A lysine stands out from a row of glutamates on the β-sheet of this target, a nuclear transport factor 2 family protein from Sphingobium. Around it lay a largely acidic site of strands and loops, approached here by an antibody Fv. Every structure and outcome below reflects a computer model's reading of the interface rather than an experiment.

Target: MSREESAVEAIRNLKGRYFRVIDTKCFDELHDMLTEDAYFDLDDIVDRGPDGSILAPAQLAELFPGNQPAVVRGRADMVAFITAALSPVISIHHGFTPEIEVEGDSAKAIWPMEDIFFERAPPHGRIRQAYGHYVDVYRREGGVWRIAGQSLSFLHQRWFGKEGQAK

Starting design: VH: QVQLVQSGAEVKKPGSSVKVSCKASGYTFTSYFMHWVRQAPGQGLEWIGWIIPRSGTTEYNEKFKGKATITADESTNTAYMELSSLRSEDTAVYYCARDYGYSALAYWGQGTLVTVSS VL: DIQMTQSPSTLSASVGDRVTITCRSSQSSPLRRVDNNLEWYQQKPGKAPKLLIYKAKRLLSGVPARFSGSGSGTEFTLTISSLQPDDFATYYCFQEYLFKYTFGQGTKVEVK

Backbone model:
């Protein structure tokens, strides 16, 4: 297996592991999957008002007051953000066949994706379904590939009311 | 309110070194990268490098490797850039700038003029 | 290394004109061609640069709506729809790809 073929396989496994880890809430495993300078760019999925402030989702509005980009920066802050965002819900993240480009110890990938969230409390009402892409960057450090950045965008999303009905 | 306040202008002889400081306030210093950018008189902007203040991890433009050393002190919320073996070509205004989450440099220091003359 | 080439280097214009500045990257690949991590900065003499646009087309809050950005990958454009007196300045593009960073050489917009 060539060095590039090995890198592509490692990156595929890494992203699949990332989805399993966050959906099973094994958040302590995230630290070793991320570079220290890792980021999570969520600025494509926020709704903004006329003054540029974030109106939704509420967690991002709270974290990024005013007119700043919704980008969580740094491994520690990224783990804390994901933990807080996903702990109260049942989440299901699926990634599909990616485009991957390896350049030495760096790589970029585009992952088609979907996610589905349900309330954690019974009867587990549906909260949201979304469809789009992760654009990821990766770096190999000491022989280990890690996520150096993720950017999330949606082509479509559906929100569900308190009765679990589509809005 | 985000502020980046740089140290004052310096006049230096060729062969010496200079250390420019950039004191940050109004935000969590360790949560954002600090970049250094220079502009020689009448010239365009050149990116020098960045630092992650929490870890001290740096990256440099190849042109400045071995010339510039970027550091940060979490206890004083201050980033530093040291230039060694100064030459007249190093005469420039040096800026610190905080990224906005995409390497977008939304906040800039006032600039520090470093003049290298014999 | 990425080279960023801006054109034109100098542009003479009058108030009310539509101004277009382009920035081209020397590198190309399938994922680079869809990348959009490019910014536009405005700089006036004696002042630090001011961020106008990030991620190719996102207008920073407080920047006038007459400014717009477009493009991806290897070619990006800054447009000023109707030039105002405050817009006479030098403009720079700045691209990041896989943590490598490059400014374009600048475009000076001057009074005609």
């Amino acid at each position: 297996m060539s060095r590039e073929e090995s890198a592509v396989e490692a990156i595929r496994n890494l992203k699949g592991r990332y989805f399993r880890v966050i959906d099973t809430k094994c958040f302590d495993e995230l630290h070793d999957m991320l570079t220290e300078d890792a980021y999570f760019d969520l600025d494509d999925i926020v709704d903004r008002g006329p003054d540029g402030s974030i109106l939704a989702p509420a967690q991002l509005a709270e974290l990024f007051p005013g007119n700043q980009p919704a980008v969580v920066r740094g491994r520690a802050d990224m783990v804390a953000f994901i933990t807080a965002a996903l702990s109260p819900v049942i989440s299901i993240h699926h990634g599909f066949t990616p485009e991957i480009e390896v350049e030495g110890d760096s790589a970029k990938a585009i992952w088609p994706m979907e996610d589905i969230f349900f309330e954690r409390a019974p009867p587990h009402g549906r909260i949201r379904q979304a469809y789009g892409h992760y654009v990821d960057v990766y770096r190999r450090e000491g022989g280990v590939w890690r996520i150096a950045g993720q950017s999330l965008s949606f082509l479509h999303q559906r929100w569900f009311g308190k009765e679990g009905q589509a809005k | 309110q985000v502020q980046l306040v740089q140290s004052g202008a310096e006049v230096k002889k060729p062969g010496s070194s200079v250390k420019v400081s950039c004191k940050a306030s109004g935000y969590t210093f360790t949560s954002y990268f600090m970049h250094w950018v220079r502009q020689a008189p009448g010239q365009g902007l050149e990116w020098i490098g960045w630092i992650i203040p929490r870890s001290g991890t740096t990256e440099y433009n190849e042109k400045f490797k071995g010339k510039a050393t970027i550091t940060a002190d979490e206890s004083t919320n201050t980033a530093y850039m040291e230039l060694s073996s100064l030459r007249s070509e190093d005469t420039a205004v040096y800026y610190c700038a905080r990224d906005y989450g995409y390497s977008a440099l939304a906040y800039w220091g006032q600039g520090t003029l470093v003049t290298v003359s014999s | 290394d990425i080279q960023m080439t801006q054109s034109p280097s100098t542009l003479s214009a009058s108030v009310g004109d539509r101004v277009t500045i382009t920035c081209r990257s020397s590198q190309s690949s399938p994922l680079r061609r869809v990348d959009n991590n490019l910014e536009w900065y405005q700089q006036k003499p004696g002042k630090a640069p001011k961020l106008l646009i990030y991620k190719a087309k996102r207008l920073l809050s407080g920047v006038p709506a007459r400014f717009s950005g477009s493009g991806s990958g290897t070619e990006f454009t800054l447009t000023i729809s109707s030039l105002q007196p405050d817009d006479f300045a030098t403009y720079y593009c700045f691209q990041e790809y896989l943590f490598k960073y490059t400014f374009g050489q600048g475009t000076k917009v001057e009074v005609k």

Numbering is sequential along each chain. Binder residues are marked VH or VL, and unmarked residues belong to the target. At the start, VL covered that lysine, K108, and reached D43 and D44, while VH lay against D37, V71 and R73.

## Variant 1: VH 33 and 54

The replacements F to K at position 33 (CDR-H1) and R to K at position 54 (CDR-H2) were together predicted to be beneficial. VH F33 had rested against D37 and R73, whereas VH K33 formed a salt bridge with D37. VH K54 settled against E36, which the arginine had only grazed. Both lysines plausibly suited this acidic loop, though their contributions could not be separated. Both were carried forward.

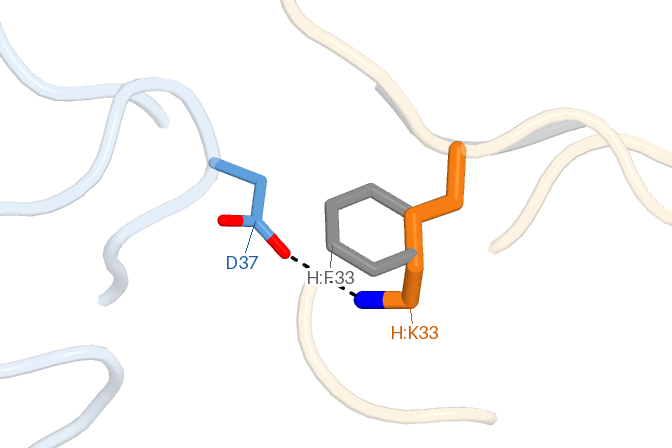
F to K at VH position 33 beside D37, with the old binder laid onto the new pose; in close-ups the old side chain is gray, the new one orange and target residues blue. Only one of the repeated predictions is pictured each time, with dashes for its possible hydrogen bonds; a bond that most other predictions lack is treated as absent in the text.

## Variant 2: VL 54

Y to F at framework position 54 was predicted to be neutral. Either ring lay against P69, and the tyrosine's initial hydrogen bond to D43 was already absent from the best design so far. The hydroxyl apparently added little, but the tyrosine stayed.

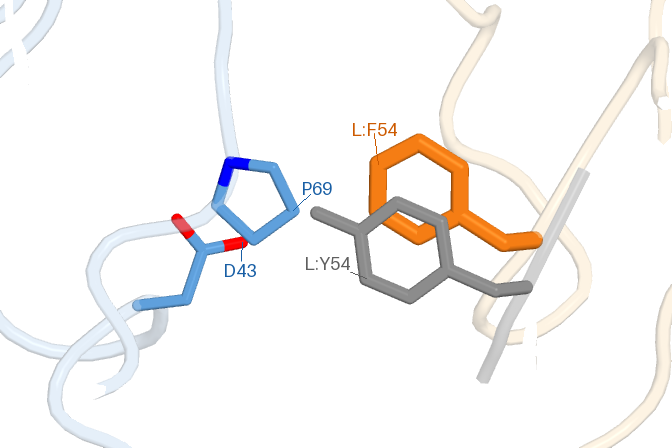
Y to F at VL position 54, with D43 and P69.

## Variant 3: VL 99

With F to I at position 99 in CDR-L3, the design ranked far worse. VL F99 had covered a patch formed by S106, V137, Y138, R139 and A148, and without it the complex could not be placed reliably. Isoleucine is also hydrophobic, so the ring's breadth or flatness probably mattered.

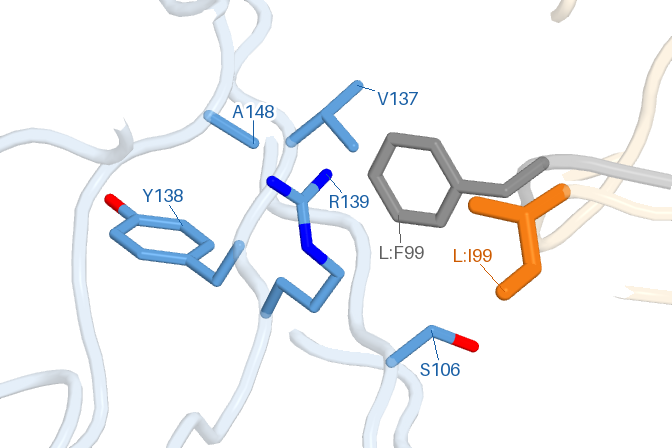
F to I at VL position 99, with S106, V137, Y138, R139 and A148.

## Variant 4: VL 99

F to P at the same position was predicted to be severely damaging. Again no dependable binding arrangement emerged. Proline constrains the backbone and offers little reach, so it too presumably failed to cover the patch around V137 and A148.

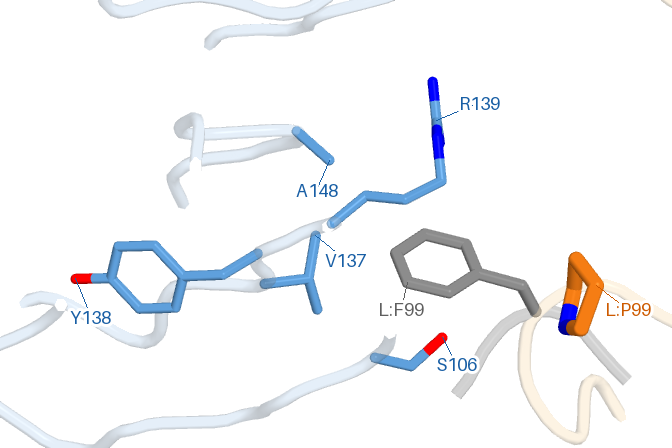
F to P at VL position 99, with S106, V137, Y138, R139 and A148.

## Variant 5: VH 32 and VL 58

This variant combined Y to R at VH position 32 (CDR-H1) with R to L at VL position 58 (CDR-L2), and ranked much worse. VL R58 had formed salt bridges with D41, D43 and D44, while the leucine only brushed D43 and P69. VH R32 still touched R73, now pairing like charges, and the binder shifted on the target. Either replacement could have been responsible.

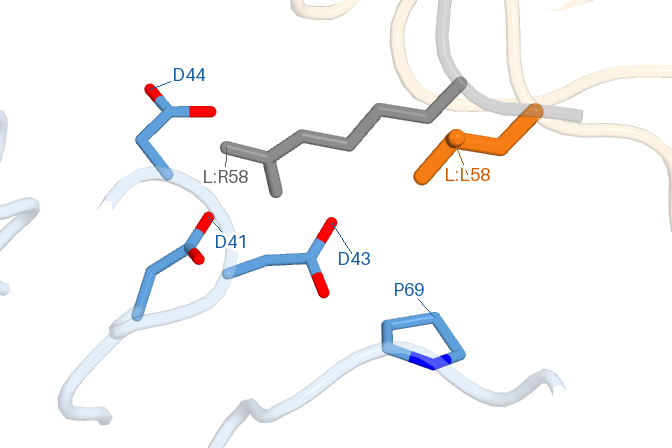
R to L at VL position 58, with D41, D43, D44 and P69.

## Variant 6: VL 98

The prediction for L to G at position 98 in CDR-L3 was strongly deleterious. The leucine had packed against E103, S106, A107 and K108, but glycine scarcely reached S106. Neighboring VL Y97 also lost packing, and a new salt bridge from VL E96 to K108 did not compensate. The leucine's bulk likely helped seat the loop.

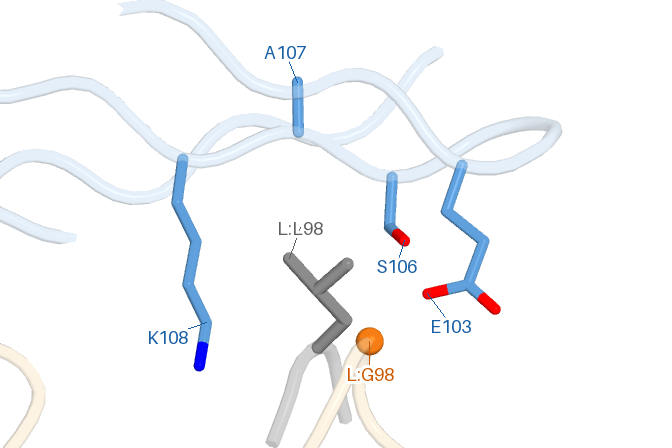
L to G at VL position 98, with E103, S106, A107 and K108.

## Variant 7: VL 35

D to N at position 35 in CDR-L1 was predicted to be advantageous. A salt bridge with K108 became a hydrogen bond, and the backbone of VL L31 gained a hydrogen bond to E101. Because K108 sits among glutamates, shedding a negative charge may have been worth more than the ion pair. VL N35 joined the best design so far.

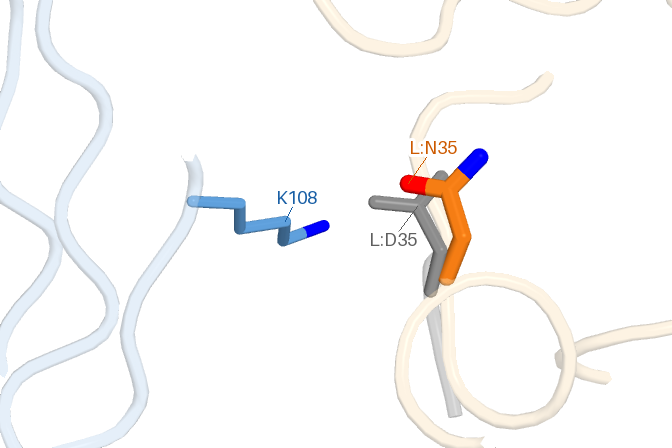
D to N at VL position 35, with K108.

## Variant 8: VH 33 and VL 31

Pairing K to H at VH position 33 with L to R at VL position 31 (CDR-L1) ranked far worse. The histidine offered D37 a hydrogen bond in place of a salt bridge. VL L31 had lain across E99, E101, K108 and I110, yet the arginine hardly met E101, and the links from VL S29 to E101 and VL R32 to E103 disappeared. Disrupted CDR-L1 packing was a plausible cause, though neither replacement was tested alone.

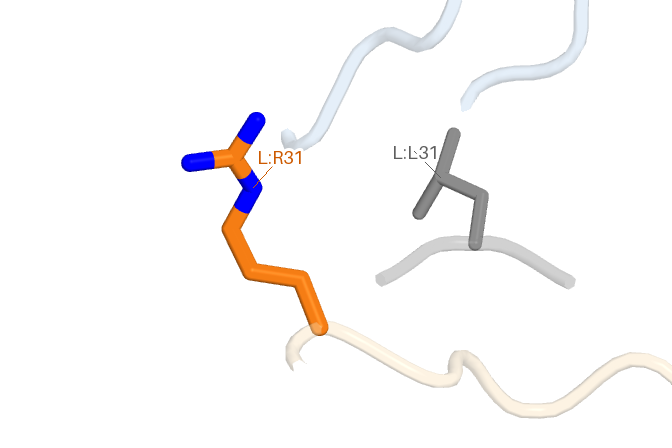
L to R at VL position 31, with the old binder laid onto the new pose and no target residue near enough to draw.

## Variant 9: VH 52

I to Y at position 52 in CDR-H2 ranked better. The isoleucine had touched D37, while the tyrosine spanned E36 and D37, and VH S55 also came against E36. The broad ring probably covered this loop more fully. VL N35 lost its hydrogen bond to K108, suggesting that bond was dispensable. VH Y52 was kept.

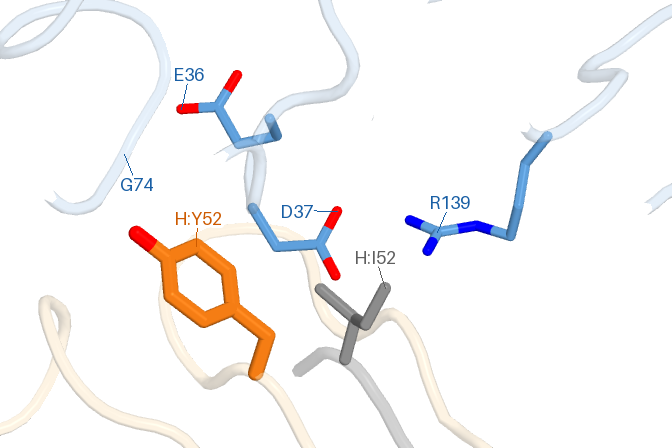
I to Y at VH position 52, with E36, D37, G74 and R139.

## Variant 10: VH 32 and 102

Y to S at position 32 together with Y to F at position 102 (CDR-H3) was predicted to be deleterious. The serine gave up the packing of VH Y32 against R73. VH F102 retained V71 but lost Y39 and D41. Both sites thus lost contact, and the cost could not be assigned to one.

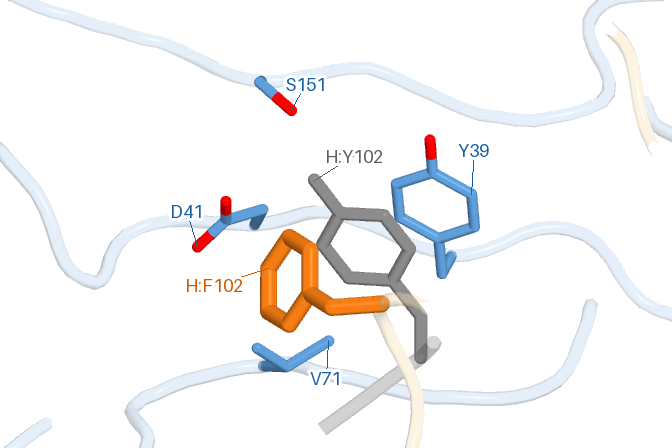
Y to F at VH position 102, with Y39, D41, V71 and S151.

## Variant 11: VH 31 and VL 97

S to K at VH position 31 (CDR-H1) and Y to W at VL position 97 (CDR-L3) left the ranking about unchanged. The serine had merely skimmed R73, while the lysine formed a salt bridge with D77. The tryptophan stayed against K108 and hydrogen-bonded to E103 instead of E101. The new contacts brought no net gain, and neither replacement was kept.

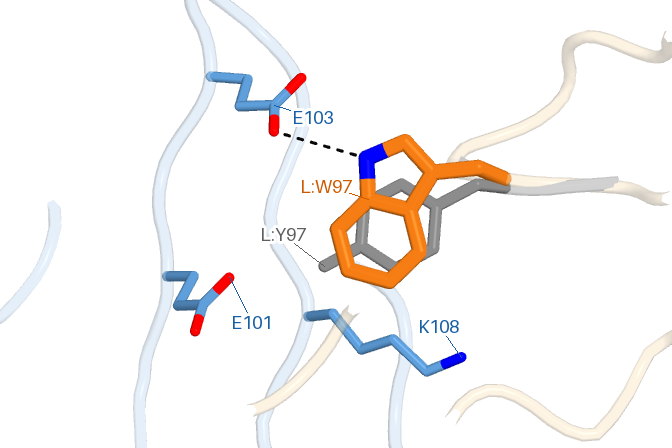
Y to W at VL position 97, with E101, E103 and K108.

## Variant 12: VH 101

G to H at position 101 in CDR-H3 was predicted to be tolerated. Histidine packed against P69 and V71, which glycine had only approached. There seemed to be room for a side chain but little reward, so glycine remained.

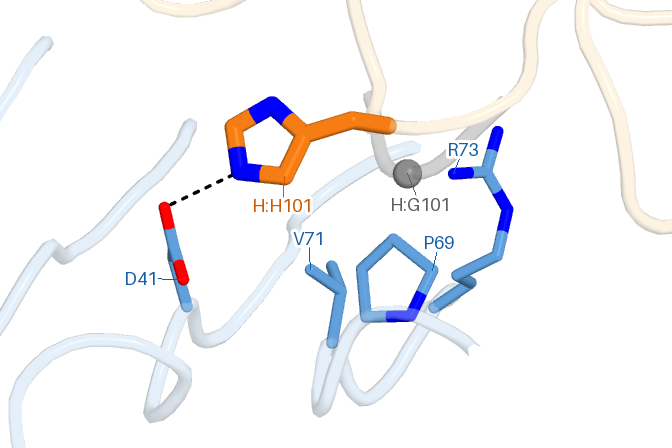
G to H at VH position 101, with D41, P69, V71 and R73.

## Variant 13: VH 102

Y to P at position 102 ranked about level with the best design so far and was not adopted. Proline kept the contacts with Y39 and V71 while losing D41. An aromatic ring therefore seemed unnecessary here, which pointed tentatively to VH position 32 as the source of the loss in variant 10.

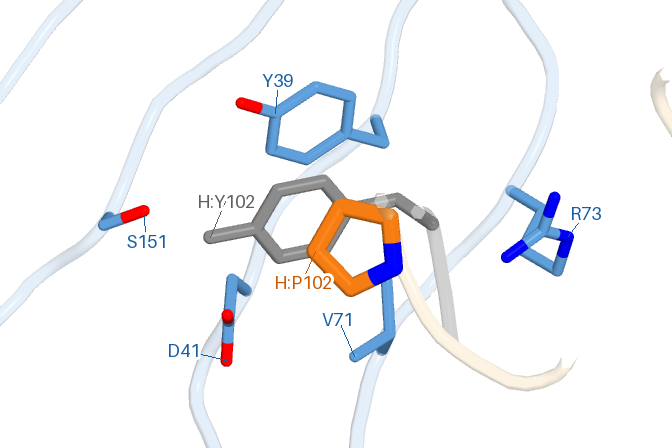
Y to P at VH position 102, with Y39, D41, V71, R73 and S151.

## Variant 14: VL 55 and 58

In CDR-L2, K to Q at position 55 with R to Y at position 58 was predicted to be highly damaging. VL K55 had formed salt bridges with D41 and D44, and VL R58 with D43 and D44. With both charges gone, the model found no trustworthy placement. This aspartate cluster probably needed positive partners, although neither residue's share was isolated.

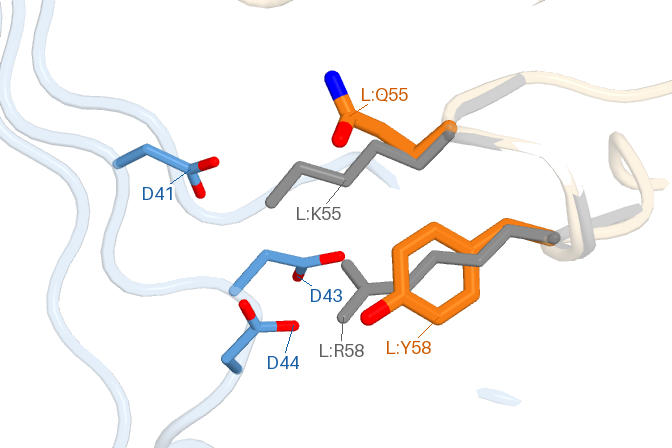
K to Q at VL position 55 and R to Y at VL position 58, with D41, D43 and D44, the variant laid onto the earlier design's pose.

## Variant 15: VH 52

The design ranked worse with Y to H at position 52. Histidine still touched E36 and D37, and elsewhere VL R58 lost its packing against D43, so the contacts explained little. Tyrosine's larger surface may account for its advantage over both histidine and isoleucine.

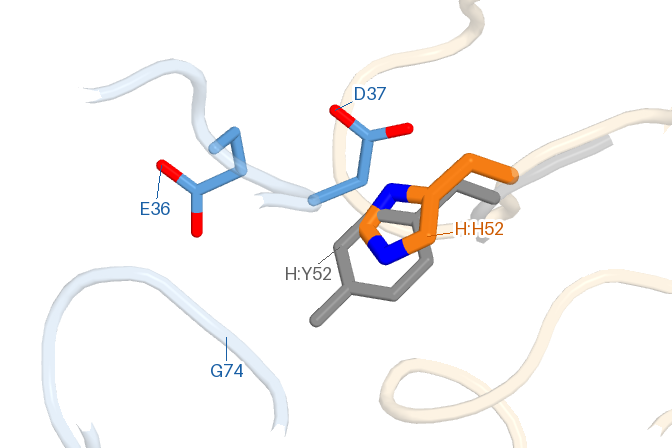
Y to H at VH position 52, with E36, D37 and G74.

## Variant 16: VH 101 and VL 34

G to S at VH position 101 and V to R at VL position 34 (CDR-L1) were jointly predicted to be neutral. The serine met P69 and made a backbone hydrogen bond to R73, and the arginine packed against I110, which valine had barely reached. Lost links from VL K55 to D44 and VL S61 to N67 may have offset these gains. Neither replacement was retained.

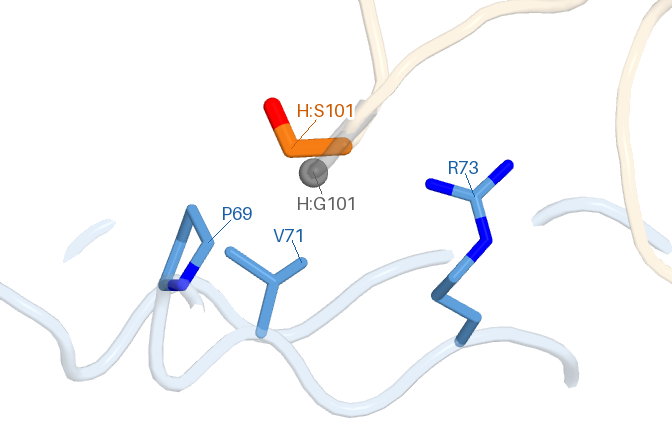
G to S at VH position 101, with P69, V71 and R73.

## Variant 17: VL 29

S to D at position 29 in CDR-L1 was predicted to be deleterious. The serine had hydrogen-bonded to E101, whereas aspartate put a negative charge beside that glutamate. Repulsion was the likely cause, consistent with the gain from removing an acid at VL position 35.

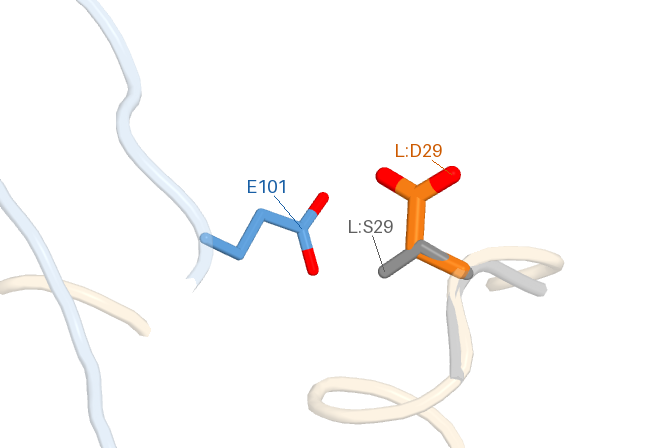
S to D at VL position 29, with E101.

## What the target wants

Variant 9 was the best overall and ranked far better than the start, with a confidently predicted interface. It carried VH K33, VH Y52, VH K54 and VL N35.

Final design: VH: QVQLVQSGAEVKKPGSSVKVSCKASGYTFTSYKMHWVRQAPGQGLEWIGWIYPKSGTTEYNEKFKGKATITADESTNTAYMELSSLRSEDTAVYYCARDYGYSALAYWGQGTLVTVSS VL: DIQMTQSPSTLSASVGDRVTITCRSSQSSPLRRVNNNLEWYQQKPGKAPKLLIYKAKRLLSGVPARFSGSGSGTEFTLTISSLQPDDFATYYCFQEYLFKYTFGQGTKVEVK

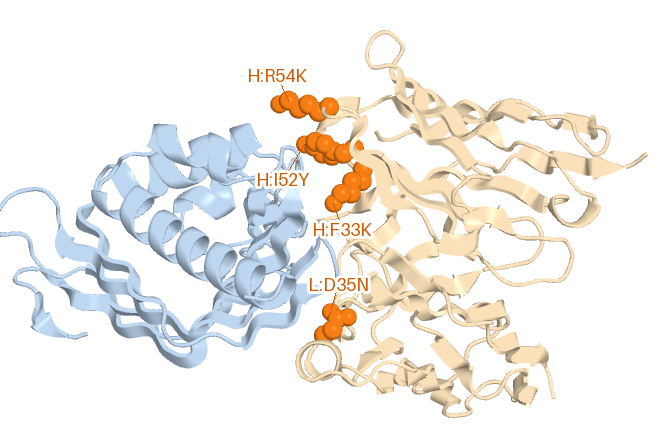
The final complex, with the target pale blue, the binder pale orange and side chains that differ from the start as orange spheres.

The predictions favored hydrophobic anchors in CDR-L3: a phenylalanine at VL 99 over V137 and A148, and a leucine at VL 98 beside A107 and K108. At VH 52, tyrosine was preferred against E36 and D37.

Evidence from paired replacements supported positive side chains at VL 55 and 58 facing D41, D43 and D44, and lysines at VH 33 and 54 facing D37 and E36. With the same caveat, it supported keeping VL L31 on the sheet and VH Y32 against R73.

Near E101 and K108, the predictions favored neutral polar residues at VL 29 and 35. VL 54, VH 101 and VH 102 accepted the single replacements tried, without gain. The changes to avoid were shrinking the CDR-L3 anchors, stripping positive charge from CDR-L2 and placing acids in CDR-L1 near the target's glutamates.